Binder design against a Sphingomonas phosphonate transporter

The chemical problem at this site is to cover a surface that mixes exposed nonpolar side chains with polar and positively charged ones, spread over strands and loops. The target is a phosphonate transporter from an unclassified Sphingomonas, possibly a single domain of it, and the binder is a 70-residue minibinder. All structures and binding changes described here are computed predictions, and none is measured.

Target sequence: MSEASFETVAIGDLDGMTADERDALPYGVVGFGADTNVAIYNATEARMSGLDPSTVVGVPFFDAVGQCMNNFMVAQRFEDEAAIDDIIPYVLTLRMRPTKVRLRLLADQEIPYRYILIER

Starting binder: SESRRERRRRRAMQELENQVEELLEYEEENGGPFDDETKAEFIEILLYNYGPIIGDPEALREYLEYKLRR

Co-folded model of the target and the binder:
Amino acid sequence: MSEASFETVAIGDLDGMTADERDALPYGVVGFGADTNVAIYNATEARMSGLDPSTVVGVPFFDAVGQCMNNFMVAQRFEDEAAIDDIIPYVLTLRMRPTKVRLRLLADQEIPYRYILIER
Amino acid sequence: SESRRERRRRRAMQELENQVEELLEYEEENGGPFDDETKAEFIEILLYNYGPIIGDPEALREYLEYKLRR
């Protein structure tokens, strides 16, 4: 059993990984600050989205890269809830063929980044 | 309050309608209809996410079936 599985990875462990460790995960990882600017965009998500991390880091996630998640189901929750750990099914429609995914929404008051994990 | 809840429900319905339109537009532009199993999965996901806010799950399912499976 893997400590880094989609369902069980702890936000603190995820936050403490190096970029290379996050890039080795089989699921997408997006980390963003309270201002929604992307700070972390791992290689798995970059490959699946077709976006270069260098063009994504520093960009407001819900205004550009994650527009399909700028709604009550995802973006608003990060505004309303200080702590989140929830897996929701989702239809991902970003510039790509609409695809069923699972999103895991992670936030903790003591950790400055919020995370969206994307399992395709 | 009734006004706040009504506004949330209305906005949630608009979000749902927008997502349905995105799916329909993709079908038109990029390769024809999704298969029936895929459409059923999309409907369940949309109901799971939006049903609690909008309410009336039977009517909402009927709407989604009408729009996506016609």
């Amino acid at each position: 059993m893997s400590e880094a599985s989609f369902e069980t990875v702890a936000i603190g462990d995820l936050d403490g990984m190096t970029a290379d460790e996050r890039d080795a995960l089989p699921y997408g990882v997006v980390g963003f600050g309270a201002d929604t600017n992307v700070a972390i965009y791992n290689a798995t998500e970059a490959r699946m989205s077709g976006l270069d991390p260098s063009t994504v880091v520093g960009v407001p996630f819900f205004d550009a890269v994650g527009q399909c998640m700028n709604n009550f189901m995802v973006a608003q929750r990060f505004e309303d809830e200080a702590a989140i750990d929830d897996i929701i099914p989702y239809v991902l429609t970003l510039r790509m063929r609409p695809t069923k995914v699972r999103l895991r929404l992670l936030a903790d008051q003591e950790i400055p980044y919020r995370y969206i994990l994307i399992e395709r | 309050s009734e006004s706040r809840r009504e506004r949330r429900r209305r906005r949630a319905m608009q979000e749902l309608e927008n997502q349905v339109e995105e799916l329909l537009e993709y079908e038109e532009e990029n390769g024809g209809p999704f298969d029936d199993e895929t459409k059923a999965e999309f409907i369940e996901i949309l109901l799971y996410n939006y049903g609690p806010i909008i309410g009336d799950p039977e009517a909402l399912r009927e709407y989604l079936e009408y729009k996506l499976r016609r």

The binder's first helix runs past the target's Asn71 and Phe72 toward Thr93, Arg97 and Pro98. Its second helix faces the target's Met73, the strand from Pro89 to Val91, and Lys100. Every mutation is made in the binder, on the best design so far, called the template.

Mutant 1. The mutation is glycine 32 to glutamate, in the loop between the helices, where the glycine has no lasting contact with the target. Relative to the starting design, it is predicted to benefit binding. The glutamate makes no lasting contact either, so the contacts do not explain the gain. This mutant becomes the template.

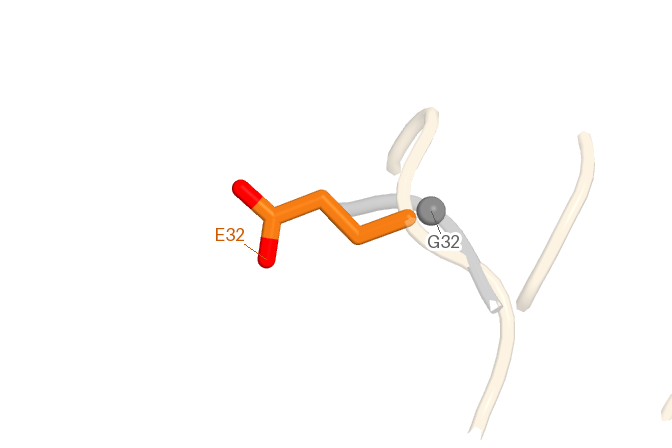
Glycine 32 to glutamate, with no target residue near enough to draw; close-ups show old side chains in gray, new ones in orange and target residues in blue. Dashes in these pictures mark polar contacts in a single prediction; the description keeps to bonds found in a majority of the models.

Mutant 2. Glutamate 41 to arginine reverses a charge on the second helix, at a residue that only grazes the target's Lys100 in this template. The mutation seems to hurt predicted binding badly. No reliable placement on the target emerges. Repulsion between the arginine and the lysine is a plausible cause, and the glutamate stays.

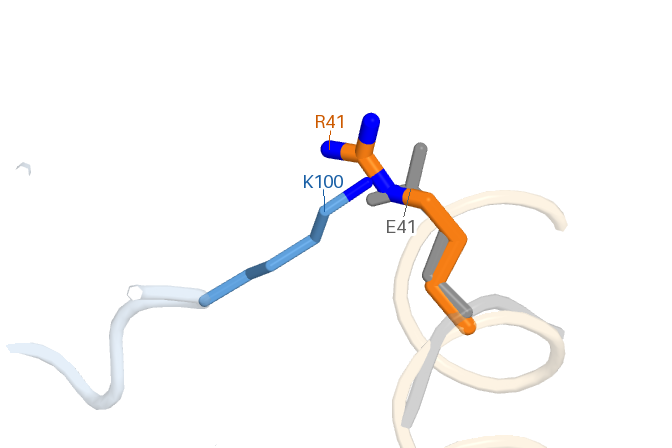
Glutamate 41 to arginine, overlaid on the template's pose, with the target's Lys100.

Mutant 3. Isoleucine 45 to leucine alters a second-helix residue that rests against the target's Pro89, Tyr90, Val91 and Lys100. Predicted affinity is greatly diminished versus the template, and the complex is no longer modelled with confidence. Leucine has the same size and similar hydrophobicity but branches one carbon farther out, which suggests that this spot on the strand selects for shape.

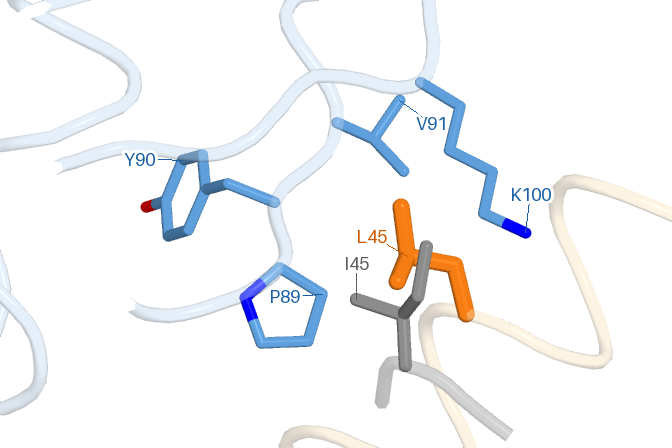
Isoleucine 45 to leucine, with the target's Pro89, Tyr90, Val91 and Lys100.

Mutant 4. Tyrosine 50 to lysine replaces a second-helix ring that lies against the target's Met73. The modelled grip on the target loosens sharply, leaving no trustworthy bound arrangement. Methionine associates well with aromatic faces, and a flexible, charged chain is probably a poor substitute.

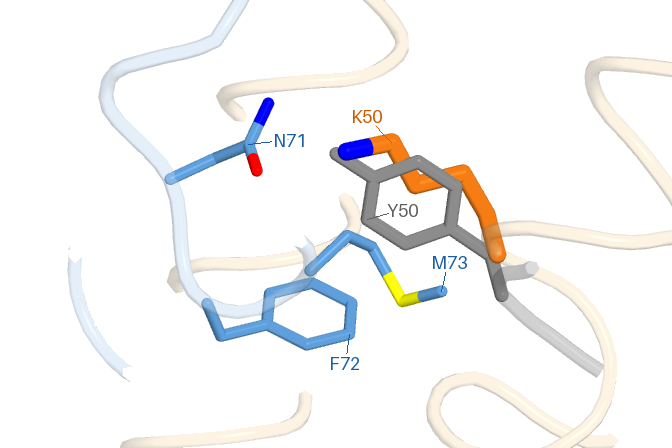
Tyrosine 50 to lysine, with the target's Asn71, Phe72 and Met73.

Mutant 5. Isoleucine 45 to phenylalanine puts a ring where the isoleucine meets the target's Pro89 to Val91 and Lys100. This mutant's predicted binding is far weaker than the template's. Its position on the target is uncertain, but the ring is plausibly too bulky to let the helix settle on the strand. As with leucine, being hydrophobic does not appear to be enough.

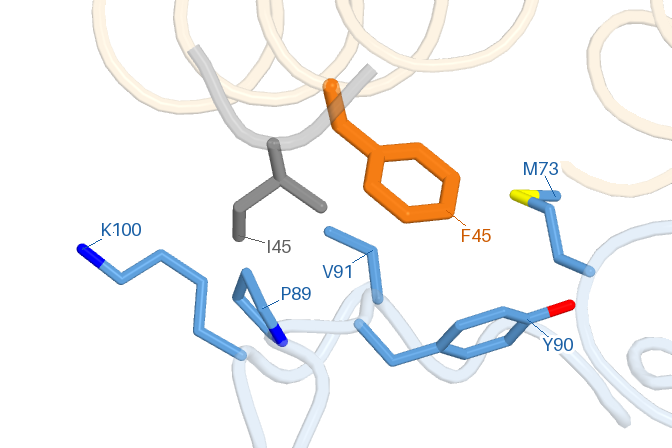
Isoleucine 45 to phenylalanine, with the target's Met73, Pro89, Tyr90, Val91 and Lys100.

Mutant 6. Three mutations come together: arginine 11 to glutamine, glutamate 15 to arginine and glutamate 41 to lysine. On the first helix, Arg11 touches the target's Phe72, while Glu15 touches Asn71 and Phe72 and hydrogen-bonds to the Phe72 backbone. Glu41 brushes the target's Lys100. The set is predicted to be highly detrimental to binding, with no dependable docking. The positive charge at 41 recalls mutant 2, though either of the other mutations could contribute.

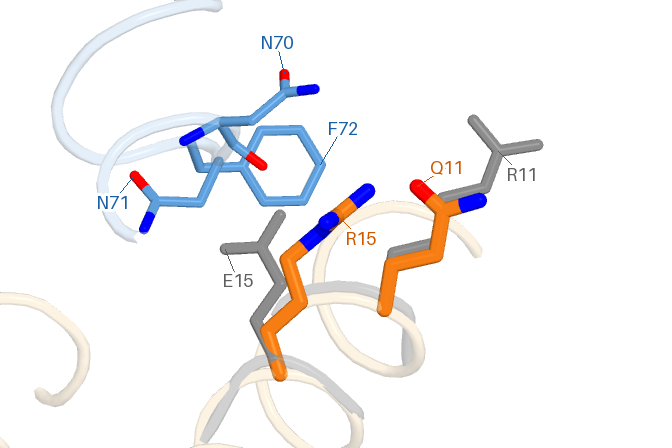
Glutamate 15 to arginine and arginine 11 to glutamine, overlaid on the template's pose, with the target's Asn70, Asn71 and Phe72.

Mutant 7. The first helix receives arginine 8 to lysine, glutamine 19 to phenylalanine and tyrosine 26 to tryptophan. Arg8 touches the target's Phe72, Gln19 skims its Asn71 and Tyr90, and Tyr26 lies against its Arg97 and Pro98. Together the mutations seem not to matter for predicted binding. Lys8 and Trp26 keep the old partners, Phe19 reaches the target's Val91 and Thr93, and the binder's Glu22 settles against Thr93. Added nonpolar contact need not bring a net gain, and the template is unchanged.

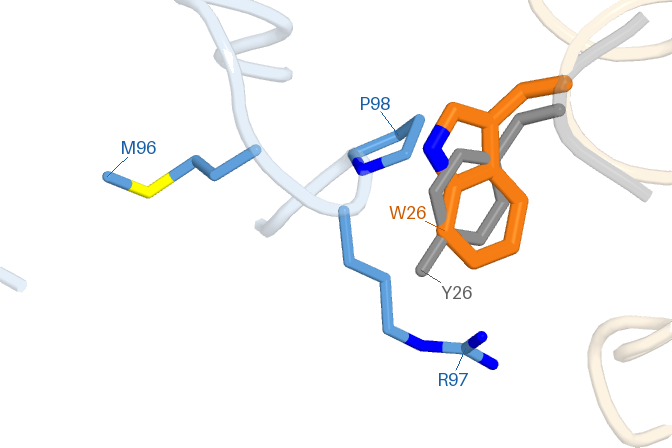
Tyrosine 26 to tryptophan, with the target's Met96, Arg97 and Pro98.

Mutant 8. Tyrosine 50 to tryptophan enlarges the ring that meets the target's Met73. Predicted affinity is greatly improved over the template. The tryptophan keeps Met73 and also reaches the target's Asn71 and Tyr90, while the binder's Glu22 gains contact with Thr93. The broader ring probably helps by spanning the target's loop and strand, which also fits the loss with lysine. This mutant becomes the template.

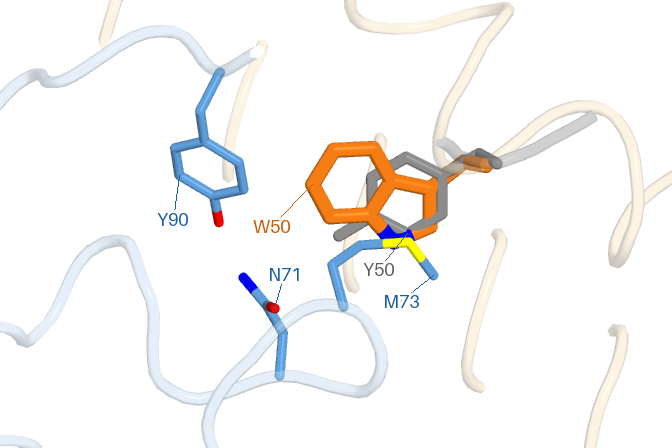
Tyrosine 50 to tryptophan, with the target's Asn71, Met73 and Tyr90.

Mutant 9. Arginine 11 to isoleucine, glutamate 22 to histidine and tyrosine 26 to glycine all fall on the first helix. Arg11 touches the target's Phe72, Glu22 touches and hydrogen-bonds to its Thr93, and Tyr26 covers its Met96, Arg97 and Pro98. The modelled grip tightens. Ile11 stays on Phe72, His22 meets Thr93 and Leu94 without the hydrogen bond, and Gly26 only skims Met96 and Pro98. The target's Arg97 gains contact with the binder's Asn30 and a backbone hydrogen bond involving its Glu32. Removing the tyrosine may let that loop approach, and isoleucine may suit Phe72, but the effects cannot be separated. All three mutations enter the template.

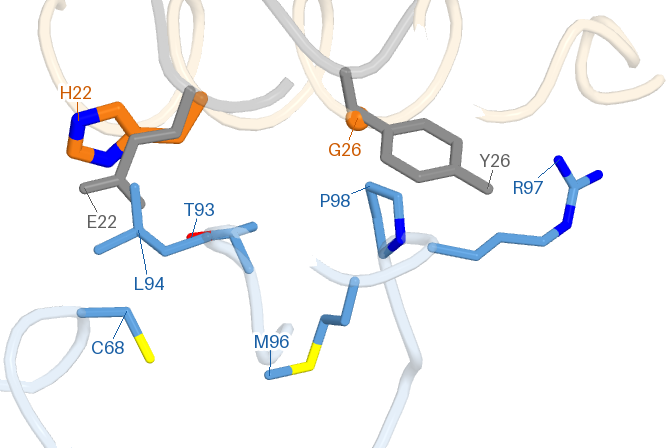
Glutamate 22 to histidine and tyrosine 26 to glycine, with the target's Cys68, Thr93, Leu94, Met96, Arg97 and Pro98.

Mutant 10. Glutamate 41 to arginine is made on the current template, where the glutamate forms a salt bridge with the target's Lys100. Predicted binding is far weaker than the template's, and again no credible complex results. The same loss on two backgrounds supports the inference that Lys100 disfavors a positive neighbor.

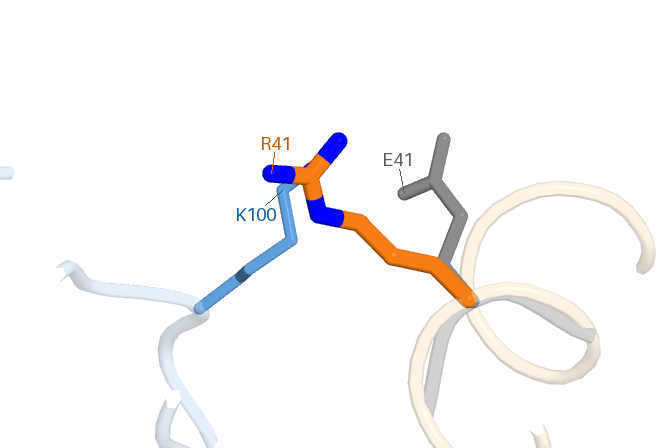
Glutamate 41 to arginine, overlaid on the current template's pose, with the target's Lys100.

Mutant 11. This mutant combines arginine 8 to valine, phenylalanine 34 to tyrosine and isoleucine 53 to tyrosine. Arg8 touches the target's Phe72, the loop residue Phe34 its Arg97 and Pro98, and Ile53, on the second helix, its Phe72 and Met73. The combination is likely, by prediction, to be very detrimental to binding. Val8 hardly reaches Phe72, Tyr34 keeps only Pro98, and Tyr53 keeps both partners. The binder's Trp50 gains Phe72, but its Glu15 loses the backbone hydrogen bond, His22 loses Leu94 and Asn30 loses Arg97. Such scattered losses suggest that the binder shifts, with no single mutation identifiable as the cause.

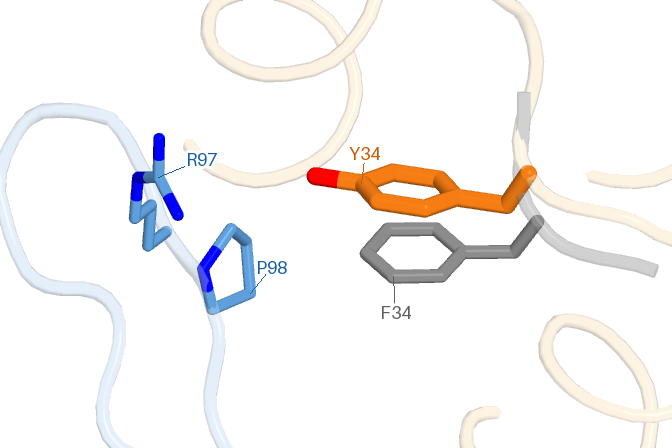
Phenylalanine 34 to tyrosine, with the target's Arg97 and Pro98.

Mutant 12. Glutamate 15 to glutamine removes the charge from a residue that touches the target's Asn71 and Phe72 and hydrogen-bonds to the Phe72 backbone. It seems to make little difference to predicted binding. Glutamine keeps all of these interactions, so length and hydrogen bonding probably count for more here than charge. The template keeps glutamate.

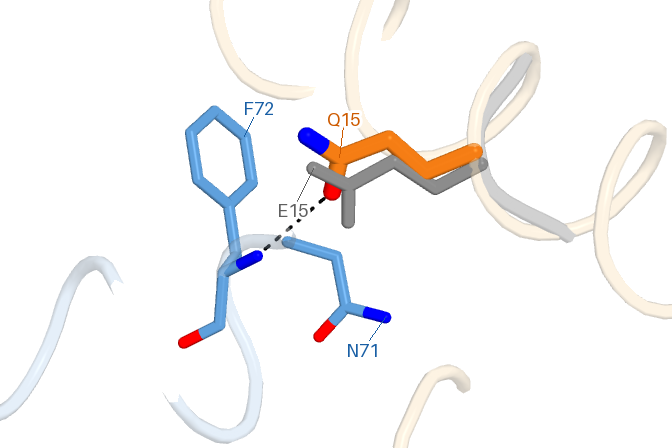
Glutamate 15 to glutamine, with the target's Asn71 and Phe72.

Mutant 13. The mutations are arginine 8 to tyrosine, glutamate 32 to phenylalanine and asparagine 49 to tyrosine. Arg8 touches the target's Phe72, and Glu32 has the backbone hydrogen bond with its Arg97. Asn49, on the second helix, touches the target's Met73 and hydrogen-bonds to its Pro89 backbone. Predicted affinity is much diminished, and the binder finds no convincing position. Replacing the small amide at the strand with a large ring is a reasonable suspect, but it is not tested alone.

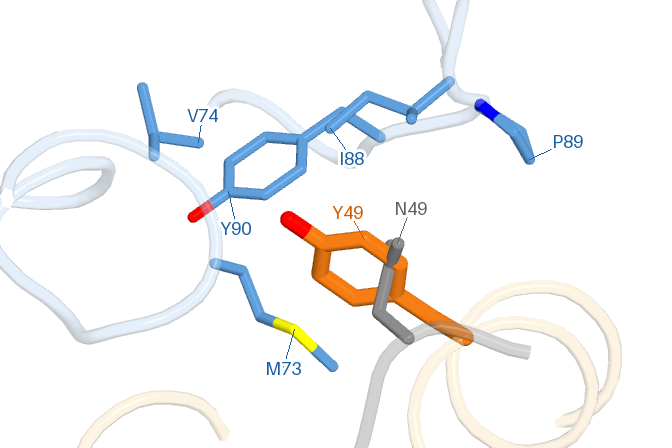
Asparagine 49 to tyrosine, with the target's Met73, Val74, Ile88, Pro89 and Tyr90.

Mutant 14. Tyrosine 48 to lysine changes a second-helix residue lying against the target's Ile88 and Pro89. The modelled grip neither tightens nor loosens appreciably. Lysine keeps Pro89 and gives up Ile88, which suggests that the ring adds little and that a charge here can escape into solvent. The template keeps tyrosine.

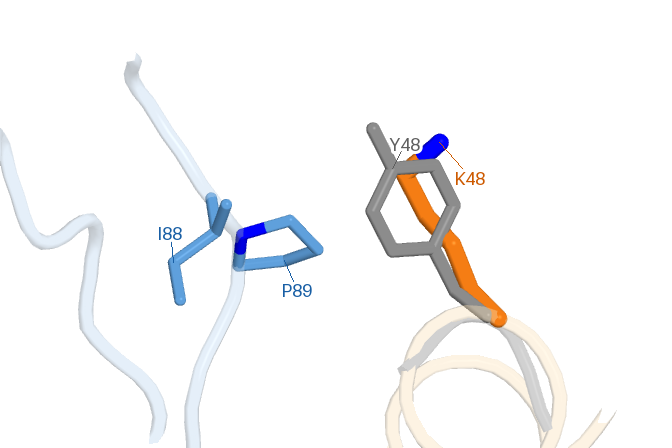
Tyrosine 48 to lysine, with the target's Ile88 and Pro89.

Mutant 15. Leucine 23 to methionine, glutamate 32 to leucine and phenylalanine 42 to tyrosine are made together. Leu23, on the first helix, touches the target's Thr93 and Pro98, and Glu32 has the backbone hydrogen bond with its Arg97. Phe42, on the second helix, touches its Val91 and Pro98. Predicted binding is far weaker than the template's. Met23 keeps only Pro98 and Leu32 has no stable contact, while Tyr42 keeps its partners and adds a hydrogen bond to the Pro98 backbone. That bond apparently does not offset the other changes, and burying a hydroxyl may carry its own cost, but the blame cannot be assigned.

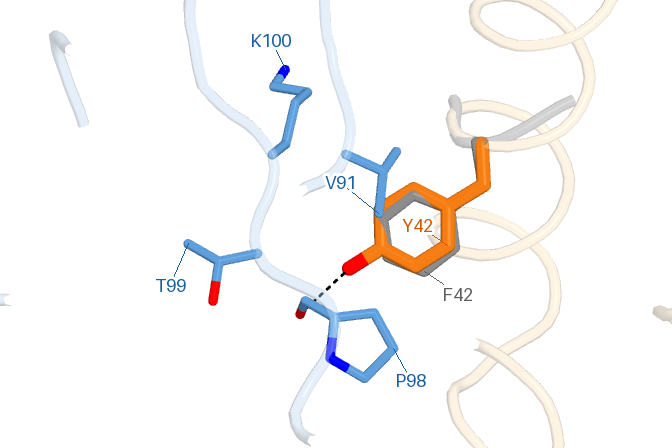
Phenylalanine 42 to tyrosine, with the target's Val91, Pro98, Thr99 and Lys100.

Mutant 16. Arginine 8 to lysine, now alone, alters a residue that leans on the target's Phe72. It is expected to be neutral for binding. Lysine keeps the contact, probably because either long, positive side chain can lie along the ring. Arginine stays in the template.

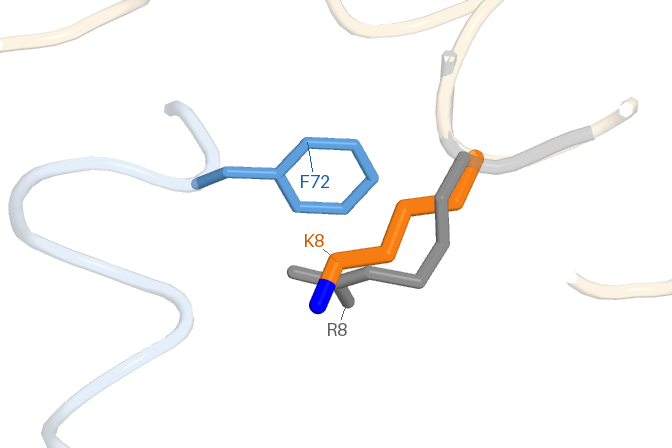
Arginine 8 to lysine, with the target's Phe72.

Mutant 17. Tyrosine 48 to valine shortens the side chain that meets the target's Ile88 and Pro89. The mutation seems not to matter for predicted binding, although valine only grazes Pro89. Together with the lysine result, this suggests a peripheral position that contributes little. The template is unchanged.

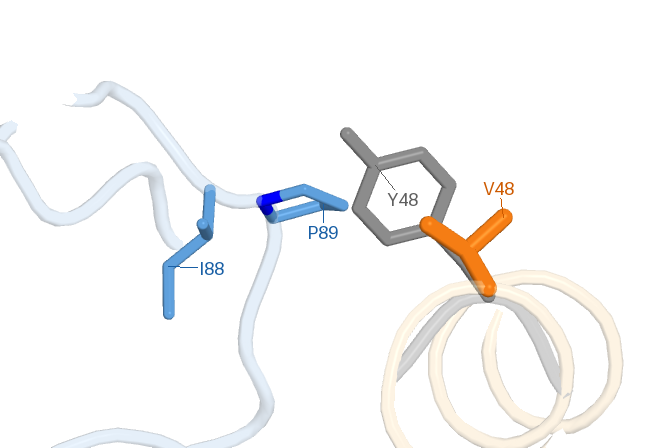
Tyrosine 48 to valine, with the target's Ile88 and Pro89.

Mutant 18. Isoleucine 45 to histidine introduces a polar ring where the isoleucine contacts the target's Pro89, Tyr90, Val91 and Lys100. Predicted affinity falls far below the template's, with no reliable model of the complex. Histidine, phenylalanine and leucine all lack isoleucine's branch next to the backbone, so a close steric fit is the simplest shared explanation.

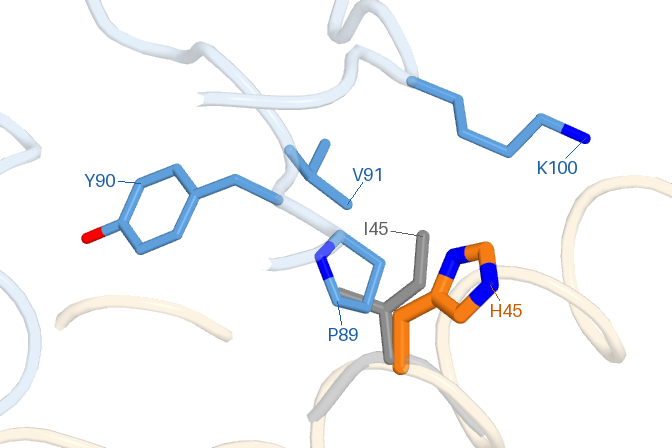
Isoleucine 45 to histidine, overlaid on the template's pose, with the target's Pro89, Tyr90, Val91 and Lys100.

Mutant 19. Glutamate 15 to phenylalanine replaces the residue that touches the target's Asn71 and Phe72 and hydrogen-bonds to the Phe72 backbone. The modelled grip loosens greatly. The ring still touches both residues but cannot make the hydrogen bond, and the binder's Trp50 trades the target's Tyr90 for Phe72. Since glutamine preserves both the bond and predicted binding, the lost bond is a likely cause, perhaps along with the displaced tryptophan contact.

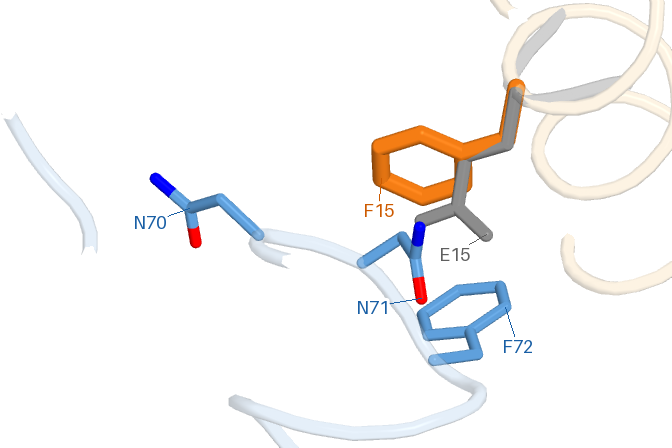
Glutamate 15 to phenylalanine, with the target's Asn70, Asn71 and Phe72.

The best design overall is mutant 9. It carries arginine 11 to isoleucine, glutamate 22 to histidine, tyrosine 26 to glycine, glycine 32 to glutamate and tyrosine 50 to tryptophan. Its interface is modelled with confidence, and it is predicted to bind far better than the starting design.

Final binder: SESRRERRRRIAMQELENQVEHLLEGEEENGEPFDDETKAEFIEILLYNWGPIIGDPEALREYLEYKLRR

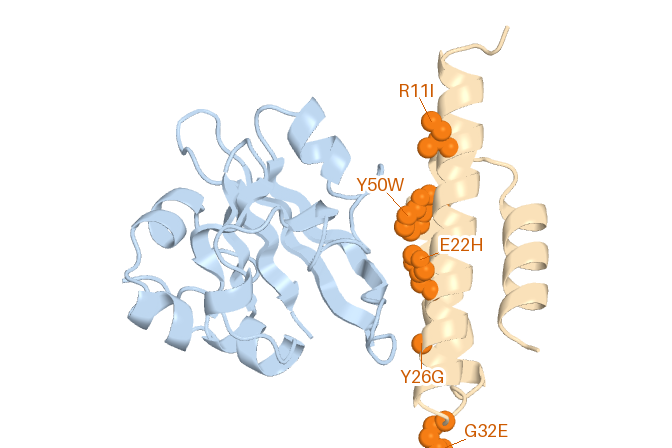
The final complex, with the target in pale blue, the binder in pale orange and side chains that differ from the start as orange spheres.

The predictions favor a binder anchored by its second helix. They call for isoleucine at 45 against the target's Pro89 to Val91, tryptophan at 50 across its Asn71, Met73 and Tyr90, and glutamate at 41 opposite its Lys100. On the first helix, they favor glutamate or glutamine at 15, hydrogen-bonded to the target's Phe72 backbone. Ile11, His22 and Gly26 are favored as a set, and Glu32 for reasons that remain unclear. The binder's Leu23, Phe34, Phe42, Asn49 and Ile53 are worth keeping, though each is changed only in combination. Position 48 tolerates lysine or valine, and position 8 accepts lysine. The predictions argue against positive charge at 41, lysine at 50, phenylalanine at 15, and reshaping the side chain at 45, even to leucine.